Q: What is the target?

A: It is a DUF3859 domain-containing protein from an unclassified Parabacteroides, possibly just one domain of it. The binder is a nanobody.

Q: Here is the target sequence: MPKIAPVFSIKSYGLYTAWDRGSKDLPKIIKHTLDIPAELGVEFGFILSVKKGKGEILEYCIDHPPFCDEDGKVMPPFVGTYFVNSNDFEFFLGDTIWEPADDKRGTWTLVVSYKGKEVARKCFNIF

And here is the starting nanobody: QVQLVESGGGLVQAGGSLRLSCAASGSISRIDSMGWYRQAPGKQRELVAAIYQDGTAIYADSVKGRFTISRDNAKNTVYLQMNSLKPGDTAVYYCNLNGRGKRSRYTYWGQGTQVTVSS

Modelled complex:
């Protein structure tokens, strides 16, 4: 009967090992930092720990510098969801720097929300 | 680049059914998730349903039991079967794709398809 509210915490943030997003394994933390080099292949973001949230839906948003798609239109923020499939759940929110690296420089704001309320945020500076 | 082509919207009486389709084409290496959002006049865009790489499907509470999301991996197409439609389901429905290609991450949106449920 009582539904205990999920507990959210950022487990790690910064630079990570290269990650296959189809893999069950999360990337491993290399360095805790908010300052990310604008180099191809650099993986950055944070790992969010979610306790007691089995069955819940999280929403994420990655707001990024105004780089363009191949049609010259500014790309919108990256938006999606994660399904929490256990009561001891971890998930990585982040990105890998891709070409051209230069237009990725600037502020990247990564936000996770639950039922319309922000539960995690990190702002990275890609330099 | 990825293009999303939506179809299947229209006008339907309450209690009726519609099936939305969204086909993804272009340079797609891996799709992490595809899904549907909707936006009614004067409201914010909201999640309706999503399906993940592993086949897991999720639904907003307001549509559970009435809507079913499915996919055809061979065609990179996601479907939304909408049964027992209510006037409150009236909205523009947008296809969403999150995935990987030569770029690290991308999110694409379709242009939307109107669903109107008359009483």
């Amino acid at each position: 009967m009582p539904k205990i509210a999920p507990v959210f915490s950022i487990k790690s943030y910064g630079l990570y090992t290269a990650w296959d997003r189809g893999s069950k394994d999360l990337p491993k933390i290399i360095k805790h930092t908010l300052d990310i080099p604008a180099e191809l292949g650099v993986e950055f973001g944070f790992i969010l720990s979610v306790k007691k949230g089995k069955g819940e839906i999280l929403e994420y948003c990655i707001d990024h510098p105004p780089f363009c798609d191949e049609d010259g239109k500014v790309m919108p923020p990256f938006v999606g969801t994660y399904f929490v499939n256990s009561n001891d759940f971890e998930f990585f929110l982040g990105d890998t720097i891709w070409e051209p690296a230069d237009d990725k420089r600037g502020t990247w704001t990564l936000v996770v929300s639950y039922k319309g309320k922000e539960v995690a945020r990190k702002c990275f500076n890609i330099f | 680049q990825v293009q999303l082509v939506e179809s299947g919207g229209g006008l339907v009486q309450a209690g009726g059914s519609l099936r939305l389709s969204c086909a993804a084409s272009g340079s797609i290496s891996r799709i992490d998730s595809m899904g549907w959002y909707r936006q009614a006049p004067g409201k914010q865009r909201e999640l309706v349903a999503a399906i993940y790489q592993d086949g897991t499907a999720i639904y907003a509470d307001s549509v559970k039991g009435r809507f079913t999301i499915s996919r055809d991996n061979a065609k990179n197409t996601v479907y939304l079967q909408m049964n027992s439609l209510k006037p409150g389901d009236t909205a523009v429905y947008y296809c969403n794709l999150n995935g990987r290609g030569k770029r690290s991450r991308y999110t694409y949106w379709g242009q939307g398809t109107q669903v109107t449920v008359s009483s």

Where is the site?

A: It spans target strands, including residues 57–62, 78–83 and 93–96, and loops such as 18–22. Numbering runs sequentially along each chain, not by an antibody scheme. None of these binders has been made or tested, so all structures and binding effects are predictions. Each candidate is compared with the reference, the best design so far.

Q: What do R100Y and T107Q do in the binder's CDR3?

A: The pair is predicted to bind better and becomes the reference. The starting nanobody has no reliable placement, but now Y100 rests against target R21, while Q107 lies on target F78 and hydrogen-bonds to the V79 backbone. Replacing a positive charge beside an arginine may help, as may glutamine's reach, but their contributions cannot be separated.

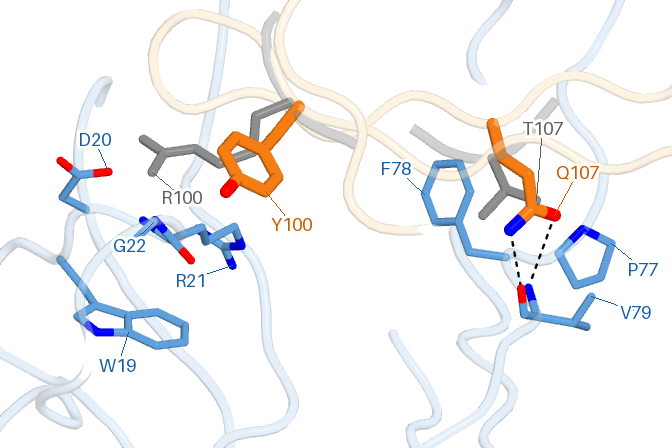
Binder T107Q and R100Y near target R21, F78 and V79, with old side chains gray, new ones orange and target residues blue. Only one of the repeated predictions is pictured each time, with dashes for its possible hydrogen bonds; the text counts only contacts that most of the models share.

Q: And Y52T, in CDR2, with Q107N?

A: The calculation strongly disfavors them, and no dependable pose remains. Binder Y52 normally lies against target F83 and hydrogen-bonds to T81 and the backbone of both residues. Each replacement is shorter and may fall short of its partners.

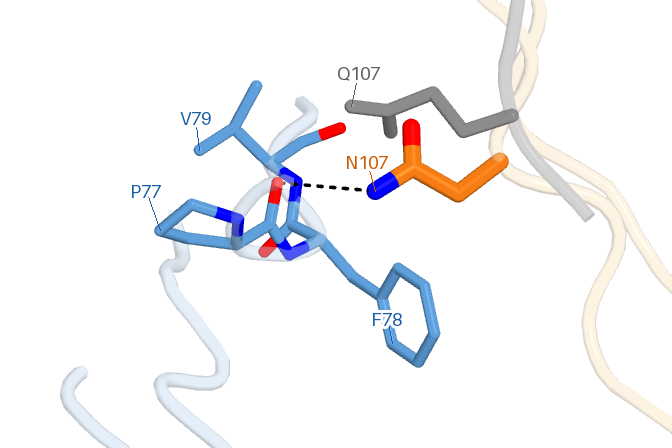
Binder Q107N beside target P77, F78 and V79.

Q: What about Y52Q with R103L in CDR3?

A: This candidate is predicted to bind far worse, with no convincing placement. Glutamine lacks the ring that meets target F83. Leucine cannot reproduce a side-chain hydrogen bond from binder R103, which in the reference touches target A18 and T96 and bonds to the W19 backbone. Either change could be responsible.

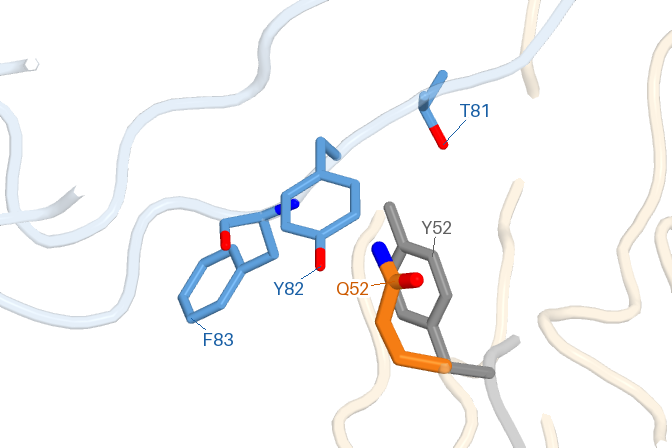
Binder Y52Q beside target T81, Y82 and F83.

Q: What does Y52S do alone?

A: It is expected to hurt greatly, leaving the pose uncertain. Serine keeps a hydroxyl, but probably lacks the reach and surface to engage target T81 and F83.

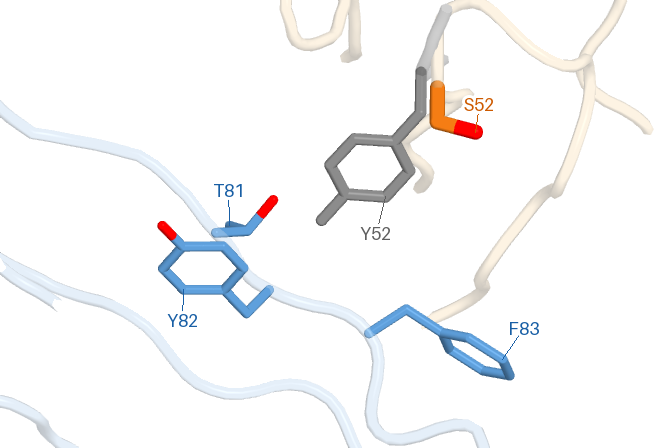
Binder Y52S beside target T81, Y82 and F83.

Q: How does S104R in CDR3 fare?

A: It is predicted to bind far better and becomes the reference. Serine only grazes target W98, whereas arginine lies against it, plausibly because a long, cationic side chain suits an aromatic face. Binder R103 also gains contact with target G41 and a hydrogen bond to its backbone.

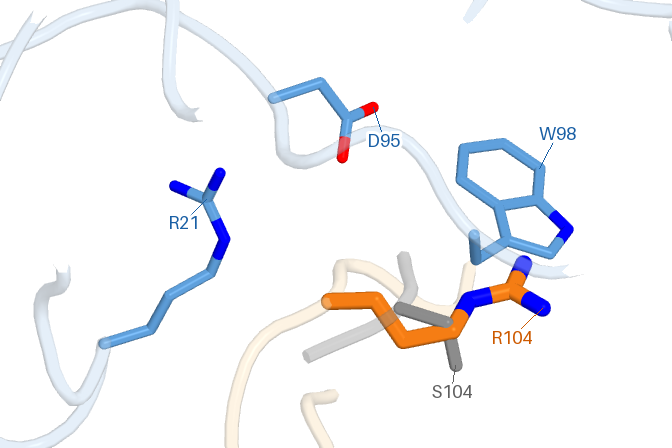
Binder S104R with target R21, D95 and W98.

Q: What about T56I in CDR2 with G101Y in CDR3?

A: The calculation favors the pair, which joins the reference. Isoleucine, like threonine, touches target F83, but offers a more hydrophobic surface. Binder 101 has no lasting contact either way, though replacing glycine might stiffen the loop. Elsewhere, binder L47 meets target E59, binder R103 meets target W19, and binder K102 forms a backbone-to-backbone hydrogen bond with target R21. Neither substitution can take sole credit.

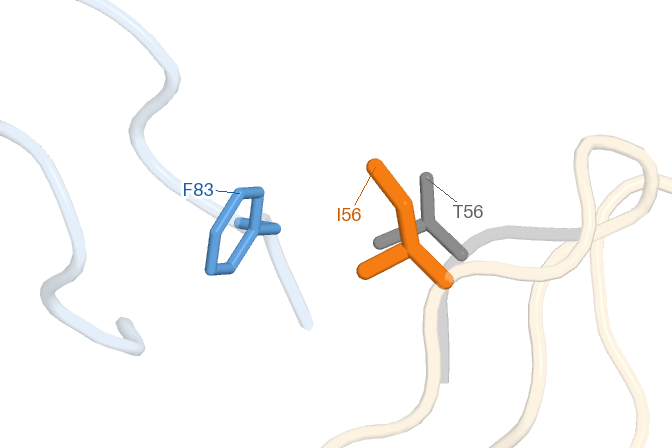
Binder T56I beside target F83.

Q: And R105F in CDR3?

A: Predicted binding is far worse, with no reliable pose. Despite the nearby positive charge of target R21, binder R105 nestles against R21 and F78, forms a salt bridge with D95, and hydrogen-bonds to Y60 and the G94 backbone. Phenylalanine's ring cannot supply those polar bonds.

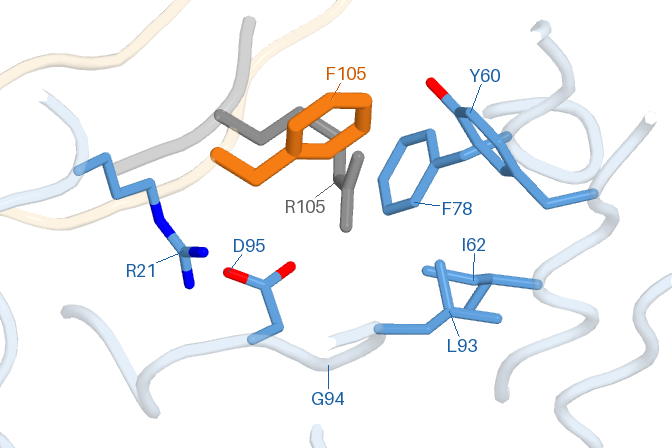
Binder R105F among target R21, Y60, F78, G94 and D95.

Q: What happens with N98T and Y108V in CDR3?

A: They are expected to hurt, so the reference stays. Binder 98 only brushes target Y60 and V79 before and after, and binder 108 makes no persistent contact. Binder R105 gains contacts, but binder L47, Y100 and K102 lose theirs with target E59, G22 and R21, respectively. The effect may be indirect, through loop shape.

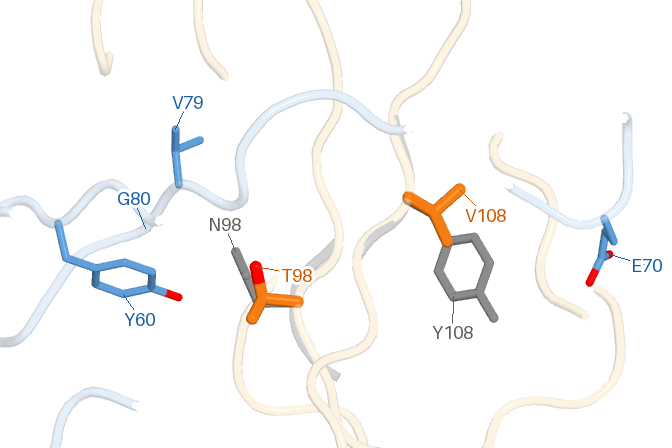
Binder N98T and Y108V with target Y60, E70, V79 and G80.

Q: How about Y52R with R103K?

A: This pair is disfavored by the calculation. Binder R52 keeps contact with target F83 but loses tyrosine's hydrogen bonds. Binder K103 retains most of arginine's contacts but no longer engages target G41. The framework salt bridge from binder D61 to target K115 also disappears, as do contacts from binder I58 to target T81 and binder R105 to target R21.

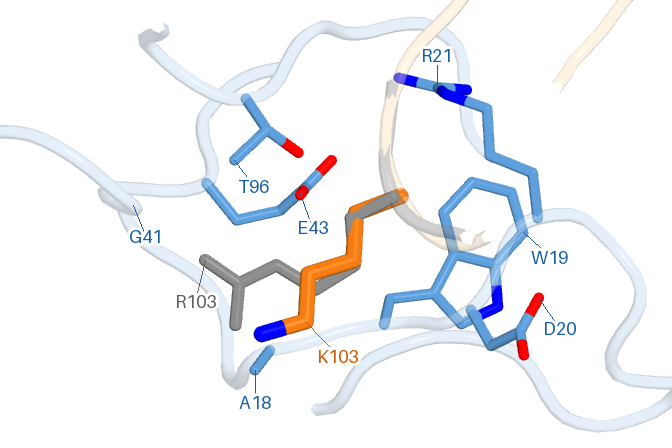
Binder R103K near target A18, W19, R21, G41 and T96.

Q: What does K102Y do in CDR3?

A: Predicted binding is about the same, and it is not kept. Tyrosine adds contact with target D20, while the hydrogen bond to target R21 persists. That bond uses only backbone atoms, which may explain the tolerance.

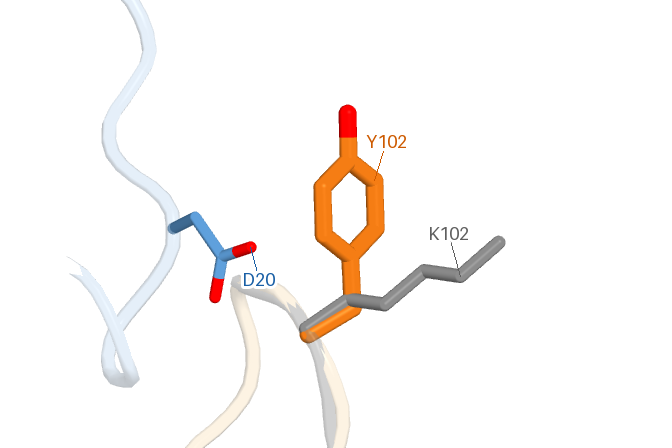
Binder K102Y beside target D20.

Q: And I56L?

A: The calculation shows no clear preference, so isoleucine stays. Both hydrophobic side chains rest on target F83. Binder Y52 loses its hydrogen bond to the F83 backbone at no evident cost.

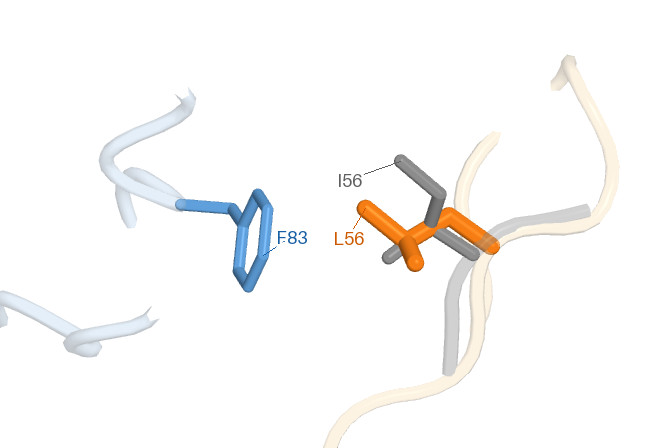
Binder I56L beside target F83.

Q: What about Y52R alone?

A: It is expected to make little difference and is not adopted. Arginine's long, flat-ended side chain still covers target F83, suggesting that this packing matters more than tyrosine's hydrogen bonds. It also points to R103K as the likely liability in the earlier pair.

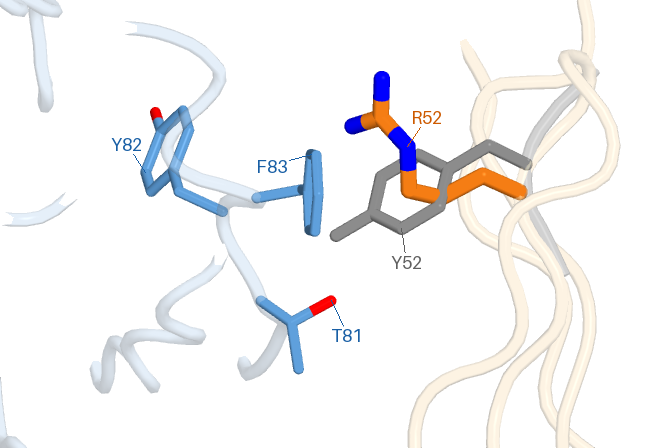
Binder Y52R beside target T81, Y82 and F83.

Q: How does R105W fare?

A: It is predicted to bind far worse, and the placement becomes unreliable. Tryptophan can donate a hydrogen bond, but it is bulky and has no charge to pair with target D95.

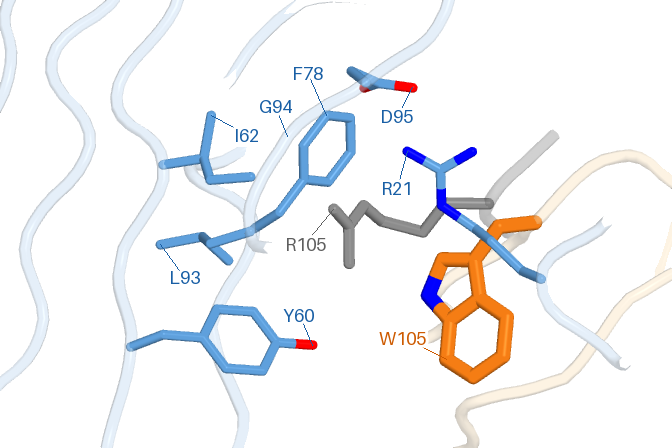
Binder R105W among target R21, Y60, F78, G94 and D95.

Q: What about N98F with Q107M?

A: The calculation strongly disfavors them. Both new side chains touch target F78, and methionine also reaches target M75 and P76, but glutamine's hydrogen bonds to target Y60 and the V79 backbone vanish. The nanobody shifts, gaining some contacts while its framework Y37 leaves target V79 and its L47 leaves target E59 and T81. The added hydrophobic contact apparently fails to compensate.

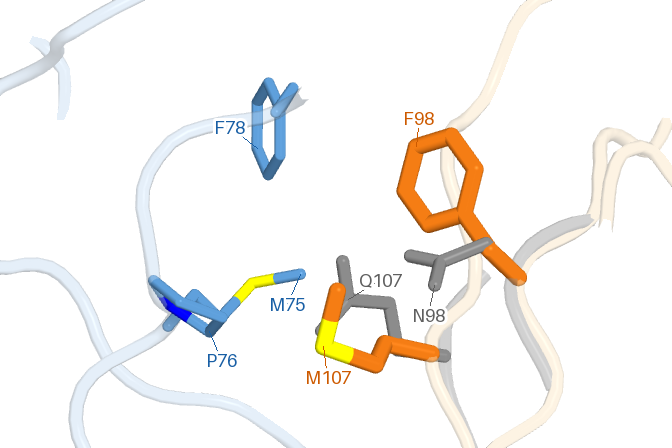
Binder Q107M and N98F near target M75, P76 and F78, with the old binder laid onto the new pose.

Q: And Y52D?

A: This substitution is expected to hurt. Short, charged aspartate keeps no stable contact with the target, consistent with a need to cover target F83. The salt bridge from binder D61 to target K115 goes too.

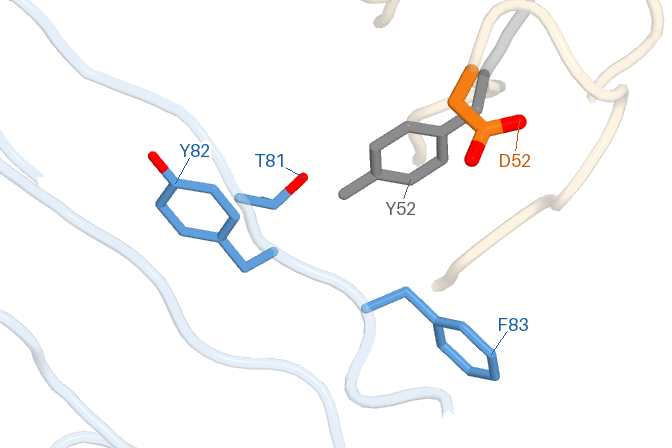
Binder Y52D beside target T81, Y82 and F83.

Q: What does R105I do?

A: It is predicted to bind far worse. Isoleucine still touches target R21 but loses Y60, F78, G94 and D95. As with the aromatic replacements, removing the like charge near R21 seems a poor trade for arginine's polar network.

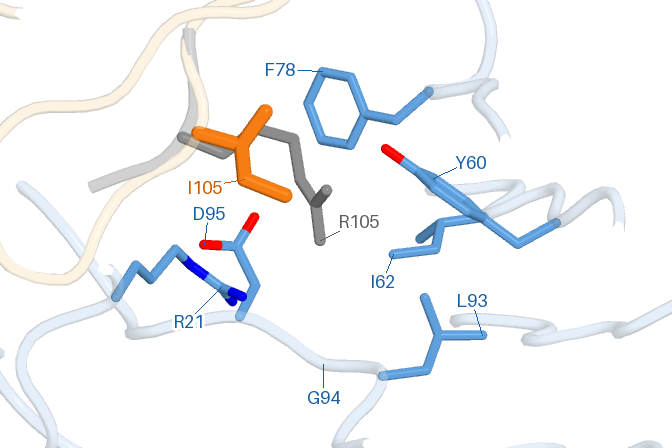
Binder R105I among target R21, Y60, F78, G94 and D95.

Q: How about Y52I with R104F?

A: Together they are strongly disfavored by the calculation. Binder I52 touches target F83 without hydrogen bonds, and binder F104 touches target W98 and now T96. Binder D61 loses its salt bridge to target K115, and binder Q107 its bond to target Y60. Keeping both aromatic contacts is evidently insufficient, though which substitution is responsible is unclear.

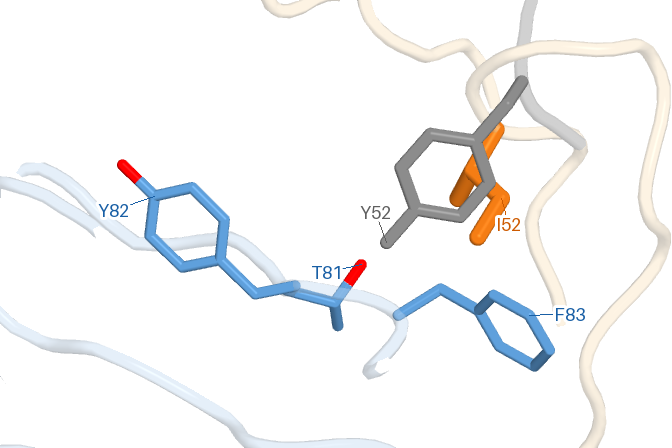
Binder Y52I beside target T81, Y82 and F83.

Q: Which design is best overall?

A: The reference carrying T56I, R100Y, G101Y, S104R and T107Q has a confidently modelled interface and is predicted to bind far better than the start.

Its sequence is: QVQLVESGGGLVQAGGSLRLSCAASGSISRIDSMGWYRQAPGKQRELVAAIYQDGIAIYADSVKGRFTISRDNAKNTVYLQMNSLKPGDTAVYYCNLNGYYKRRRYQYWGQGTQVTVSS

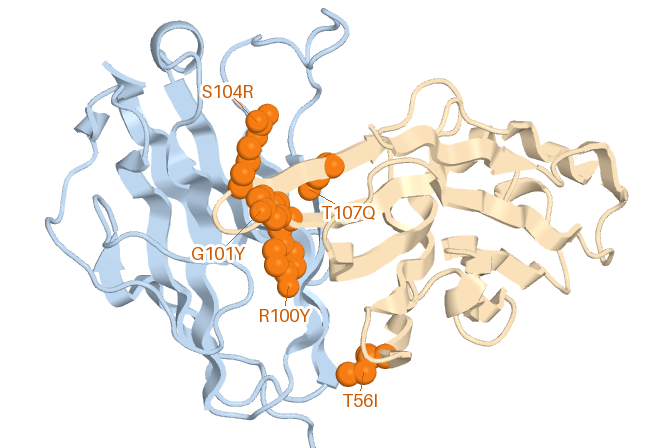
The final complex, with the target pale blue, the binder pale orange and side chains that differ from the start as orange spheres.

Q: What does this target want from a binder?

A: In CDR3, the predictions favor arginine at 105 for target D95, Y60 and G94, at 104 against target W98, and probably at 103 to reach target G41. Y100 beside target R21 and hydrogen-bonding Q107 near target Y60 and V79 also appear suitable, though they are only assessed in pairs.

In CDR2, they favor a long, flat side chain at 52, tyrosine or arginine, and accept isoleucine or leucine at 56, all against target F83. Binder 102 accepts lysine or tyrosine.

They argue against short polar residues at 52, hydrophobic replacements at 105, and changes that displace framework Y37, L47 or D61, even when new contacts appear elsewhere.